Interviewer: The target is a bacterial carboxymuconolactone decarboxylase-like domain-containing protein, with this sequence: MEEVNFKNTRFDPDLTPFHGIAKEMAGAFGYTADLMVDKQLAQLLRLRVAQKNECSYCIILHAKTSREIGISNAKTDNISSWWNSDLFTDKEKSALRYTDVLSEGSHPAFQEVHDELARFFSTQEIAEIAAIVINMNLWTRLKLAQGATPAIQ

The starting minibinder is: SEEQRRADAHLKEALRLNDQLHALQKEFRELKREGGGKQAKKIKKVRKAIKKAQKAGDDFFFDVELSRNAKAAAKTAEKFADAIQAVKRAFRD

Predicted starting complex, target first:
Amino acid sequence: MEEVNFKNTRFDPDLTPFHGIAKEMAGAFGYTADLMVDKQLAQLLRLRVAQKNECSYCIILHAKTSREIGISNAKTDNISSWWNSDLFTDKEKSALRYTDVLSEGSHPAFQEVHDELARFFSTQEIAEIAAIVINMNLWTRLKLAQGATPAIQ
Amino acid sequence: SEEQRRADAHLKEALRLNDQLHALQKEFRELKREGGGKQAKKIKKVRKAIKKAQKAGDDFFFDVELSRNAKAAAKTAEKFADAIQAVKRAFRD
Repeated sequence: MEEVNFKNTRFDPDLTPFHGIAKEMAGAFGYTADLMVDKQLAQLLRLRVAQKNECSYCIILHAKTSREIGISNAKTDNISSWWNSDLFTDKEKSALRYTDVLSEGSHPAFQEVHDELARFFSTQEIAEIAAIVINMNLWTRLKLAQGATPAIQ
Repeated sequence: SEEQRRADAHLKEALRLNDQLHALQKEFRELKREGGGKQAKKIKKVRKAIKKAQKAGDDFFFDVELSRNAKAAAKTAEKFADAIQAVKRAFRD
């Protein structure tokens, strides 16, 4: 299989203060956070955000991480069409729908989506899900800004 | 490539150490539930050690994923591993 390299088509973050900025903006709520939310679910949401923002670098990274923590290939392959798949439980689908809506910003169905999420998750877990999604939206947009781009080498 | 293999190895190490941290975080939740006033000093010590380990782990993940700097990642890997051991020591006094 071909190896994938990464390049930065817009600016090289090593030649700017960008890494420091990114760390200040998005470094606080990462993988070391003590979550009540299941870690595999958290990773599914991160991968979904990567897809929603069309961050090619992020998609490769989070698909790899998903495999490393034991998420099945079937789930990672199918998350782009989660609403049409029985590989995801109703609980997982509620979180994936919330992820999509929150990533889109103001949405007329937001209250309905929140209410469905609340059928499955406590208030603390909902706050964690929101933070995971918001944090990942920041990371994907940071990587898009620098032009982080996979290439075959 | 050697660079890609090293990056993959660092990601695996970061995830392995993070699993240890999560287990210690779970253990800390149990300590808080059971401890009450008699365990107040231990709870404070463990909380402080966990916060330090979270920062060290976030630095390691940053070096592995964002900067992809293998030399920096080797250093932050050591710091993360050391911080995890400090959490374990805080549990044992």

Designer: Every structure and binding outcome here comes from computation rather than experiment.

Interviewer: Would D58H be expected to raise or lower binding?

Designer: Lower it, most likely. Asp58, on the binder's second helix, hydrogen-bonds to the target's Thr32 and rests against it. Histidine instead reaches the target's Gly27 and the backbone of Lys23, which apparently doesn't make up for leaving Thr32.

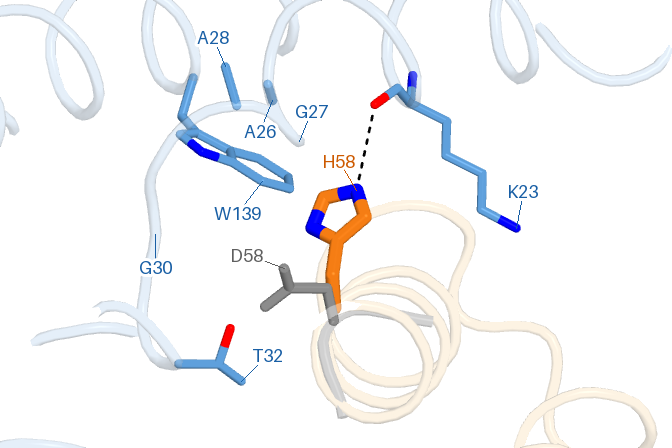
D58H near the target's Lys23, Gly27 and Thr32, with the old side chain gray, the new one orange and target residues blue. In every panel, a dashed line is a polar contact in that particular model; only those that persist from model to model count as bonds in the text.

Interviewer: Is binding gained or reduced with E65D?

Designer: Neither; it's predicted to stay about the same. The shorter acid, on the second helix, loses its hydrogen bond and packing with the target's Tyr31 but still meets Leu61 and bonds through its backbone to Tyr57. That link to Tyr31 seems dispensable. The baseline keeps glutamate.

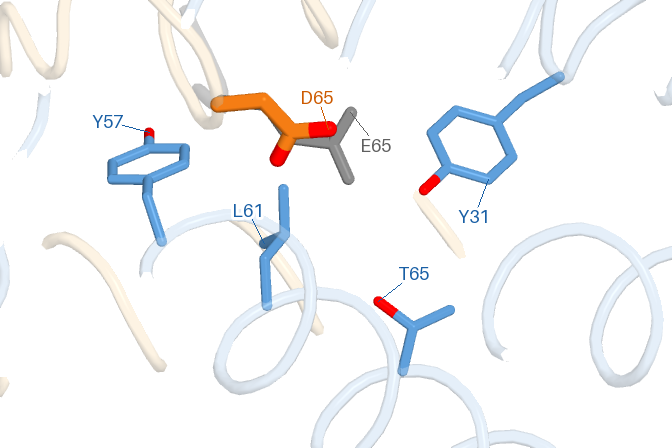
E65D with the target's Tyr31, Tyr57 and Leu61.

Interviewer: Does L66Y leave binding unchanged?

Designer: No, predicted binding goes up, and this mutant becomes the baseline. Leucine, late in the second helix, lies against the target's His19, Trp139 and Lys143. Tyrosine keeps those neighbors, adds Ala22 and Leu142, and hydrogen-bonds to Gln146 and, through its backbone, to Lys143. A larger ring with a polar tip probably fills this partly hydrophobic site better.

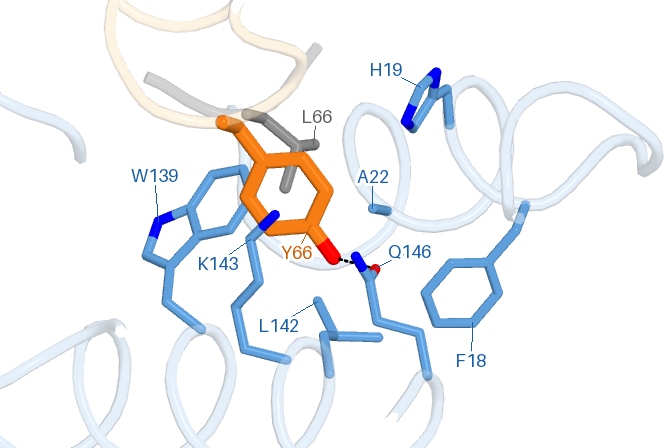
L66Y among the target's His19, Ala22, Trp139, Leu142, Lys143 and Gln146.

Interviewer: Consider N18D. Does it raise, lower or preserve binding?

Designer: Lowers it, in the model. Asn18, on the binder's first helix, hydrogen-bonds to the backbone of the target's Tyr31 and touches Thr32. Aspartate trades both for a salt bridge with the target's Lys39. Holding the Tyr31 loop appears to be worth more than that charge pair.

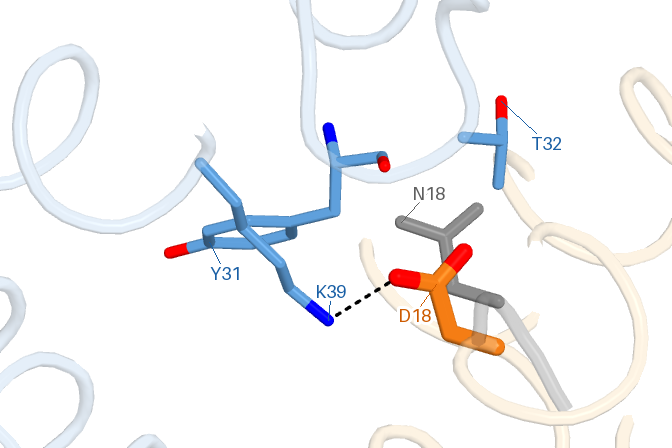
N18D with the target's Tyr31, Thr32 and Lys39.

Interviewer: Would the R29I mutant be expected to bind less well than the baseline?

Designer: Yes, much weaker binding is predicted. Arg29, on the first helix, forms a salt bridge with the target's Asp34 and leans on Met36. Isoleucine, short and uncharged, only grazes Asp34. The bridge from the binder's Asp59 to the target's Lys23 also goes, so the damage may extend beyond the swap.

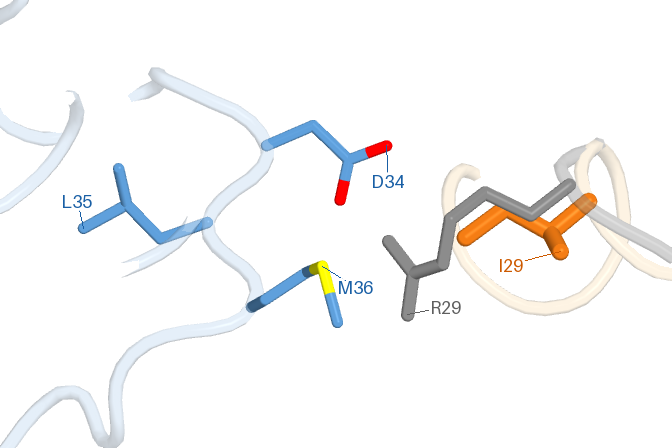
R29I beside the target's Asp34 and Met36.

Interviewer: Tell me if F80M compromises binding.

Designer: No, predicted binding is about the same, and the baseline stands. Phe80, on the third helix, only brushes the target's Thr32, and methionine makes no lasting contact, so there seems little to lose.

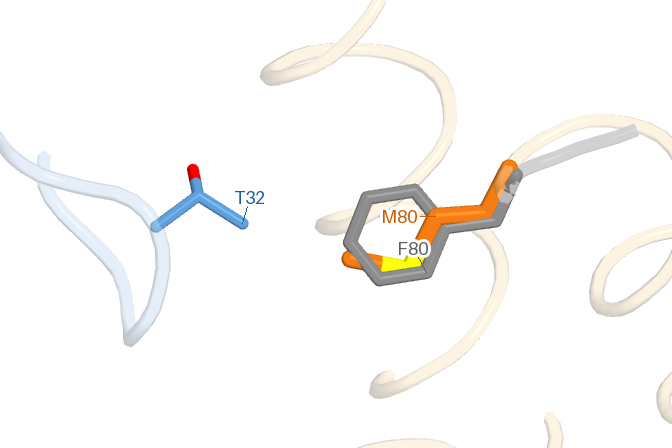
F80M and the target's Thr32.

Interviewer: Should F61E raise or lower binding?

Designer: Lower it sharply, most likely. The binder's Phe61, on the second helix, sits against the target's Tyr31. Glutamate still touches that residue and bonds to its backbone, but the binder's Asn18 loses its own bond there, and Gln54 loses one to the target's Thr32. Replacing the ring may unsettle the fit around this loop.

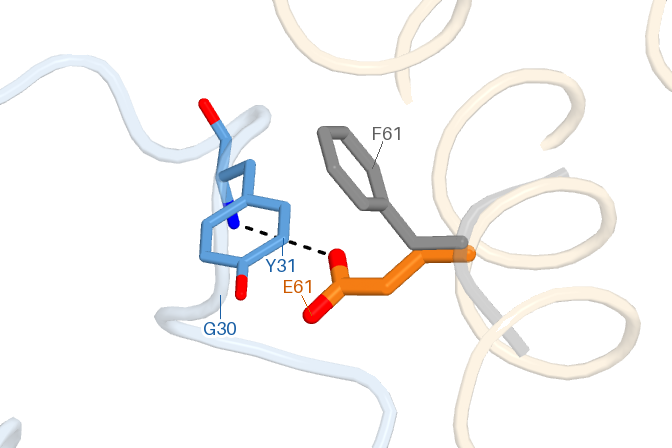
F61E next to the target's Gly30 and Tyr31.

Interviewer: Is binding gained or reduced with D59E?

Designer: Reduced, by prediction. Asp59, on the second helix, makes a salt bridge with the target's Lys23, whereas glutamate merely rests against it. The charge is the same, so the extra length probably misplaces the carboxylate.

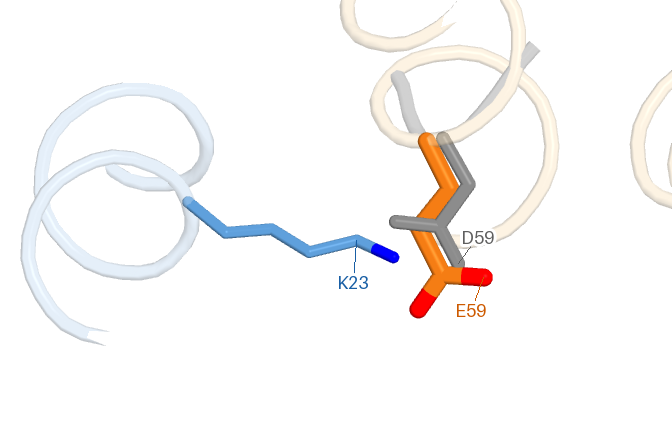
D59E with the target's Lys23.

Interviewer: Does L21V leave binding unchanged?

Designer: No, computed binding goes down. Leu21 extends from the first helix to cover the target's Thr32. Valine is also hydrophobic but hardly gets there, suggesting that reach matters.

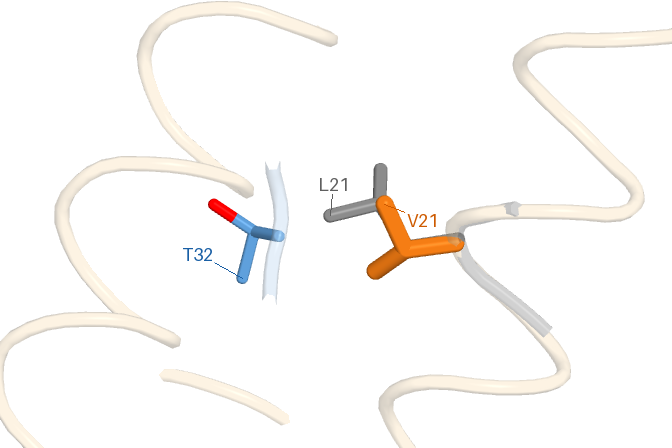
L21V near the target's Thr32.

Interviewer: Consider D19H. Does it raise, lower or preserve binding?

Designer: It's expected to lower it. The binder's Asp19, on the first helix, pairs with the target's Lys39. Histidine lacks the negative charge and finds no stable partner, so the missing salt bridge is the likely cause.

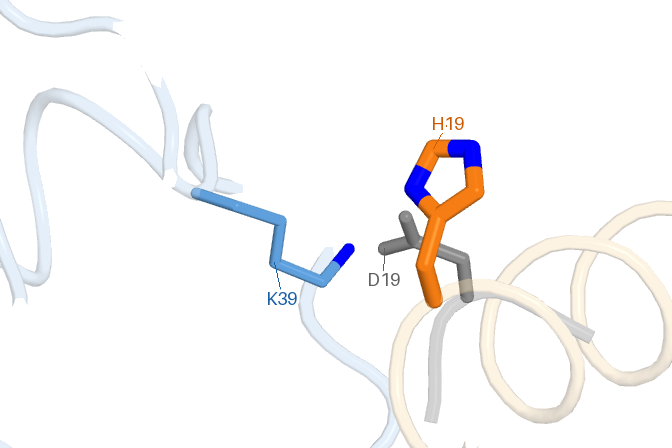
D19H and the target's Lys39.

Interviewer: Is the F61K mutant predicted to bind less well than the baseline?

Designer: Yes, weaker binding is expected. Lysine still lies along the target's Tyr31, but the binder's His22 loses its bond to that residue's backbone, Phe62 leaves the target's Trp139, and the bridge to Lys23 breaks. With both charges faring poorly, the missing ring is a plausible common cause.

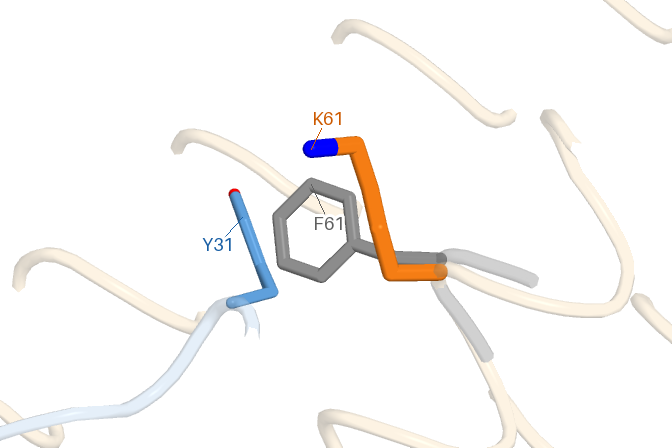
F61K against the target's Tyr31.

Interviewer: Tell me if G57I compromises binding.

Designer: Yes, severely, according to the prediction. Gly57, on the second helix, lies just within touch of the target's Thr32. With isoleucine, the model can't place the binder reliably, so there are no new contacts to read. My inference is that a branched side chain has no room there.

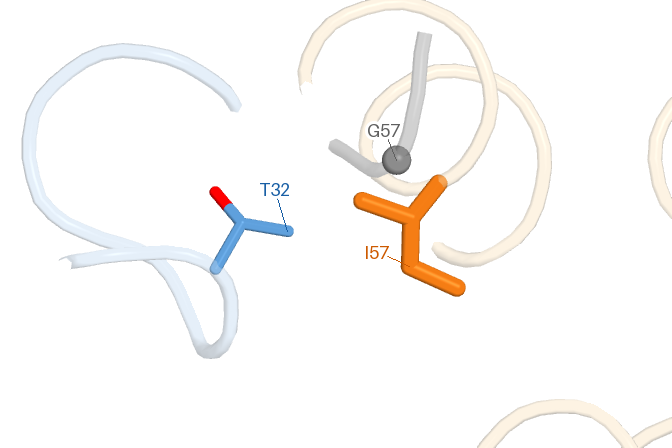
G57I by the target's Thr32.

Interviewer: Would L21G be expected to raise or lower binding?

Designer: Lower it, most likely. Glycine gives up leucine's contact with the target's Thr32. As with valine, the side chain seems too small for the job, and glycine may also loosen the helix.

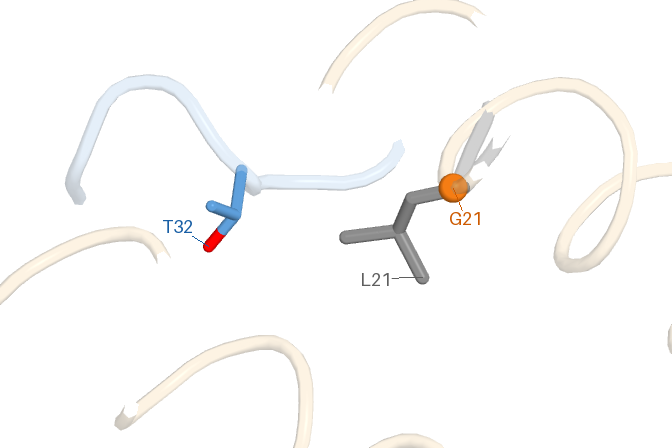
L21G and the target's Thr32.

Interviewer: Is binding gained or reduced with Q25K?

Designer: Greatly reduced, in the model. On the first helix, both glutamine and lysine bond to the backbone of the target's Thr32 and touch Asp34, so those contacts don't explain it. However, the binder's Gln54 loses its hydrogen bonds to Thr32, hinting that lysine disturbs the neighboring network.

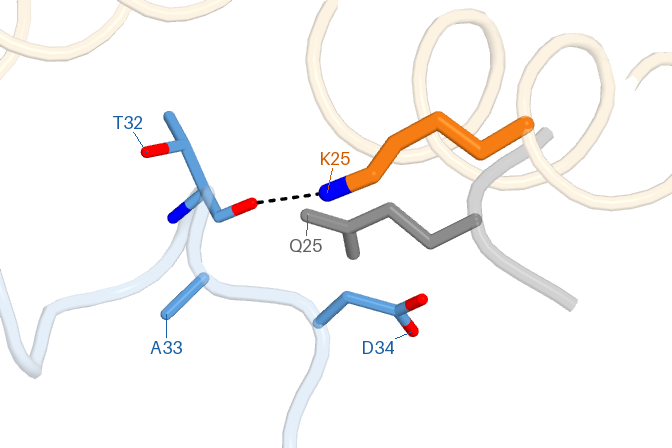
Q25K with the target's Thr32, Ala33 and Asp34.

Interviewer: Does S67G leave binding unchanged?

Designer: No, predicted binding falls. Ser67, ending the second helix, only skims the target's His19, and glycine makes no persistent contact. Next door, the binder's Tyr66 loses the target's Ala22 and Gln146, and Arg68 loses the target's Tyr57. A more flexible backbone may position these neighbors less well.

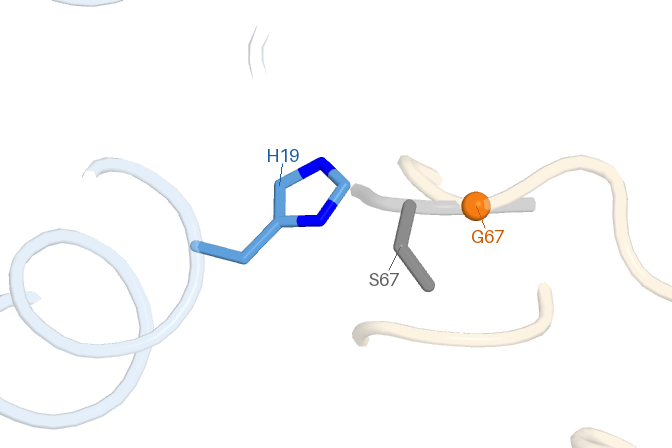
S67G near the target's His19.

Interviewer: Consider F61L. Does it raise, lower or preserve binding?

Designer: Lowers it a great deal, by prediction. Leucine still meets the target's Tyr31, while the binder's Glu65 loses a bond to the target's Thr65, and Tyr66 slips off the target's His19. Alongside glutamate and lysine, this suggests that the flat aromatic shape matters and hydrophobicity alone isn't enough.

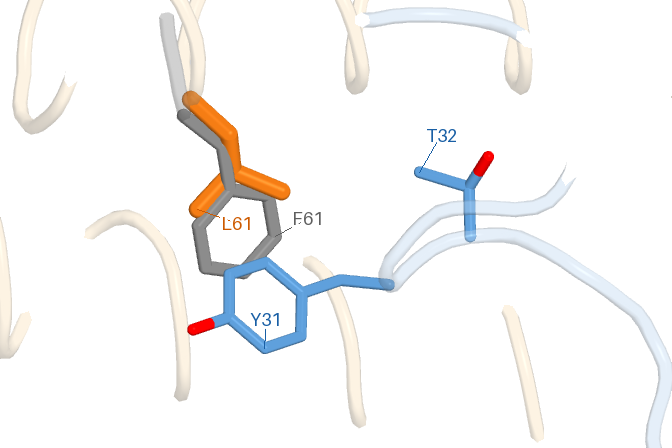
F61L with the target's Tyr31 and Thr32.

Interviewer: Would the D58N mutant be expected to bind less well than the baseline?

Designer: No, better binding is predicted, and the swap is kept. Asparagine retains aspartate's hydrogen bond and packing with the target's Thr32 and adds a bond to the backbone of Gly27, probably because its amide can donate one. Unlike histidine, it gains a partner without giving up Thr32.

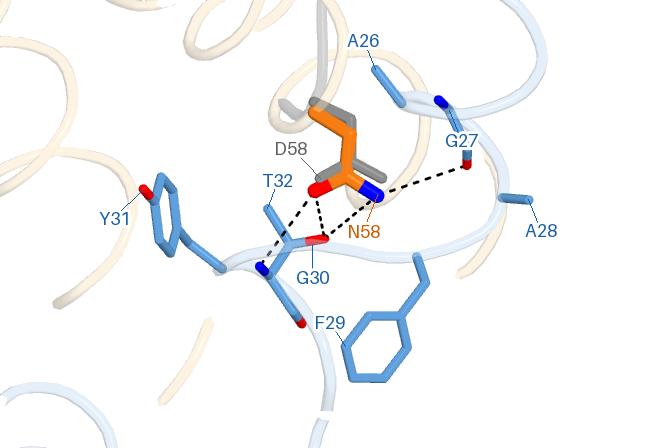
D58N with the target's Gly27, Tyr31 and Thr32.

Interviewer: Which design comes out best overall?

Designer: The L66Y/D58N mutant, predicted to bind better than the start, with a confidently modelled interface: SEEQRRADAHLKEALRLNDQLHALQKEFRELKREGGGKQAKKIKKVRKAIKKAQKAGNDFFFDVEYSRNAKAAAKTAEKFADAIQAVKRAFRD

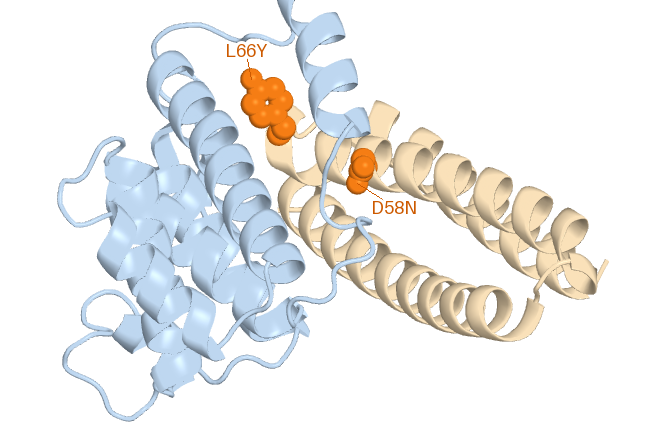
The final complex, with the target pale blue, the binder pale orange and the swapped side chains at 58 and 66 as orange spheres.

Interviewer: What does this target want from a binder?

Designer: The predictions favor a close fit around the target's Tyr31 and Thr32. On the binder, that means neutral amides at 18, 25 and 58 for hydrogen bonds, leucine at 21 for reach, phenylalanine at 61 against Tyr31, and glycine at 57. They also favor tyrosine at 66, in the site around the target's Trp139, Leu142 and Gln146, and salt bridges from the binder's Asp19, Arg29 and Asp59 to the target's Lys39, Asp34 and Lys23, respectively.

They disfavor bulk at 57, histidine at 58, a charge at 18 or 25, smaller side chains at 21, losing the ring at 61, glycine at 67, and breaking those bridges, even with a longer acid at 59. Aspartate at 65 and methionine at 80 appear tolerated.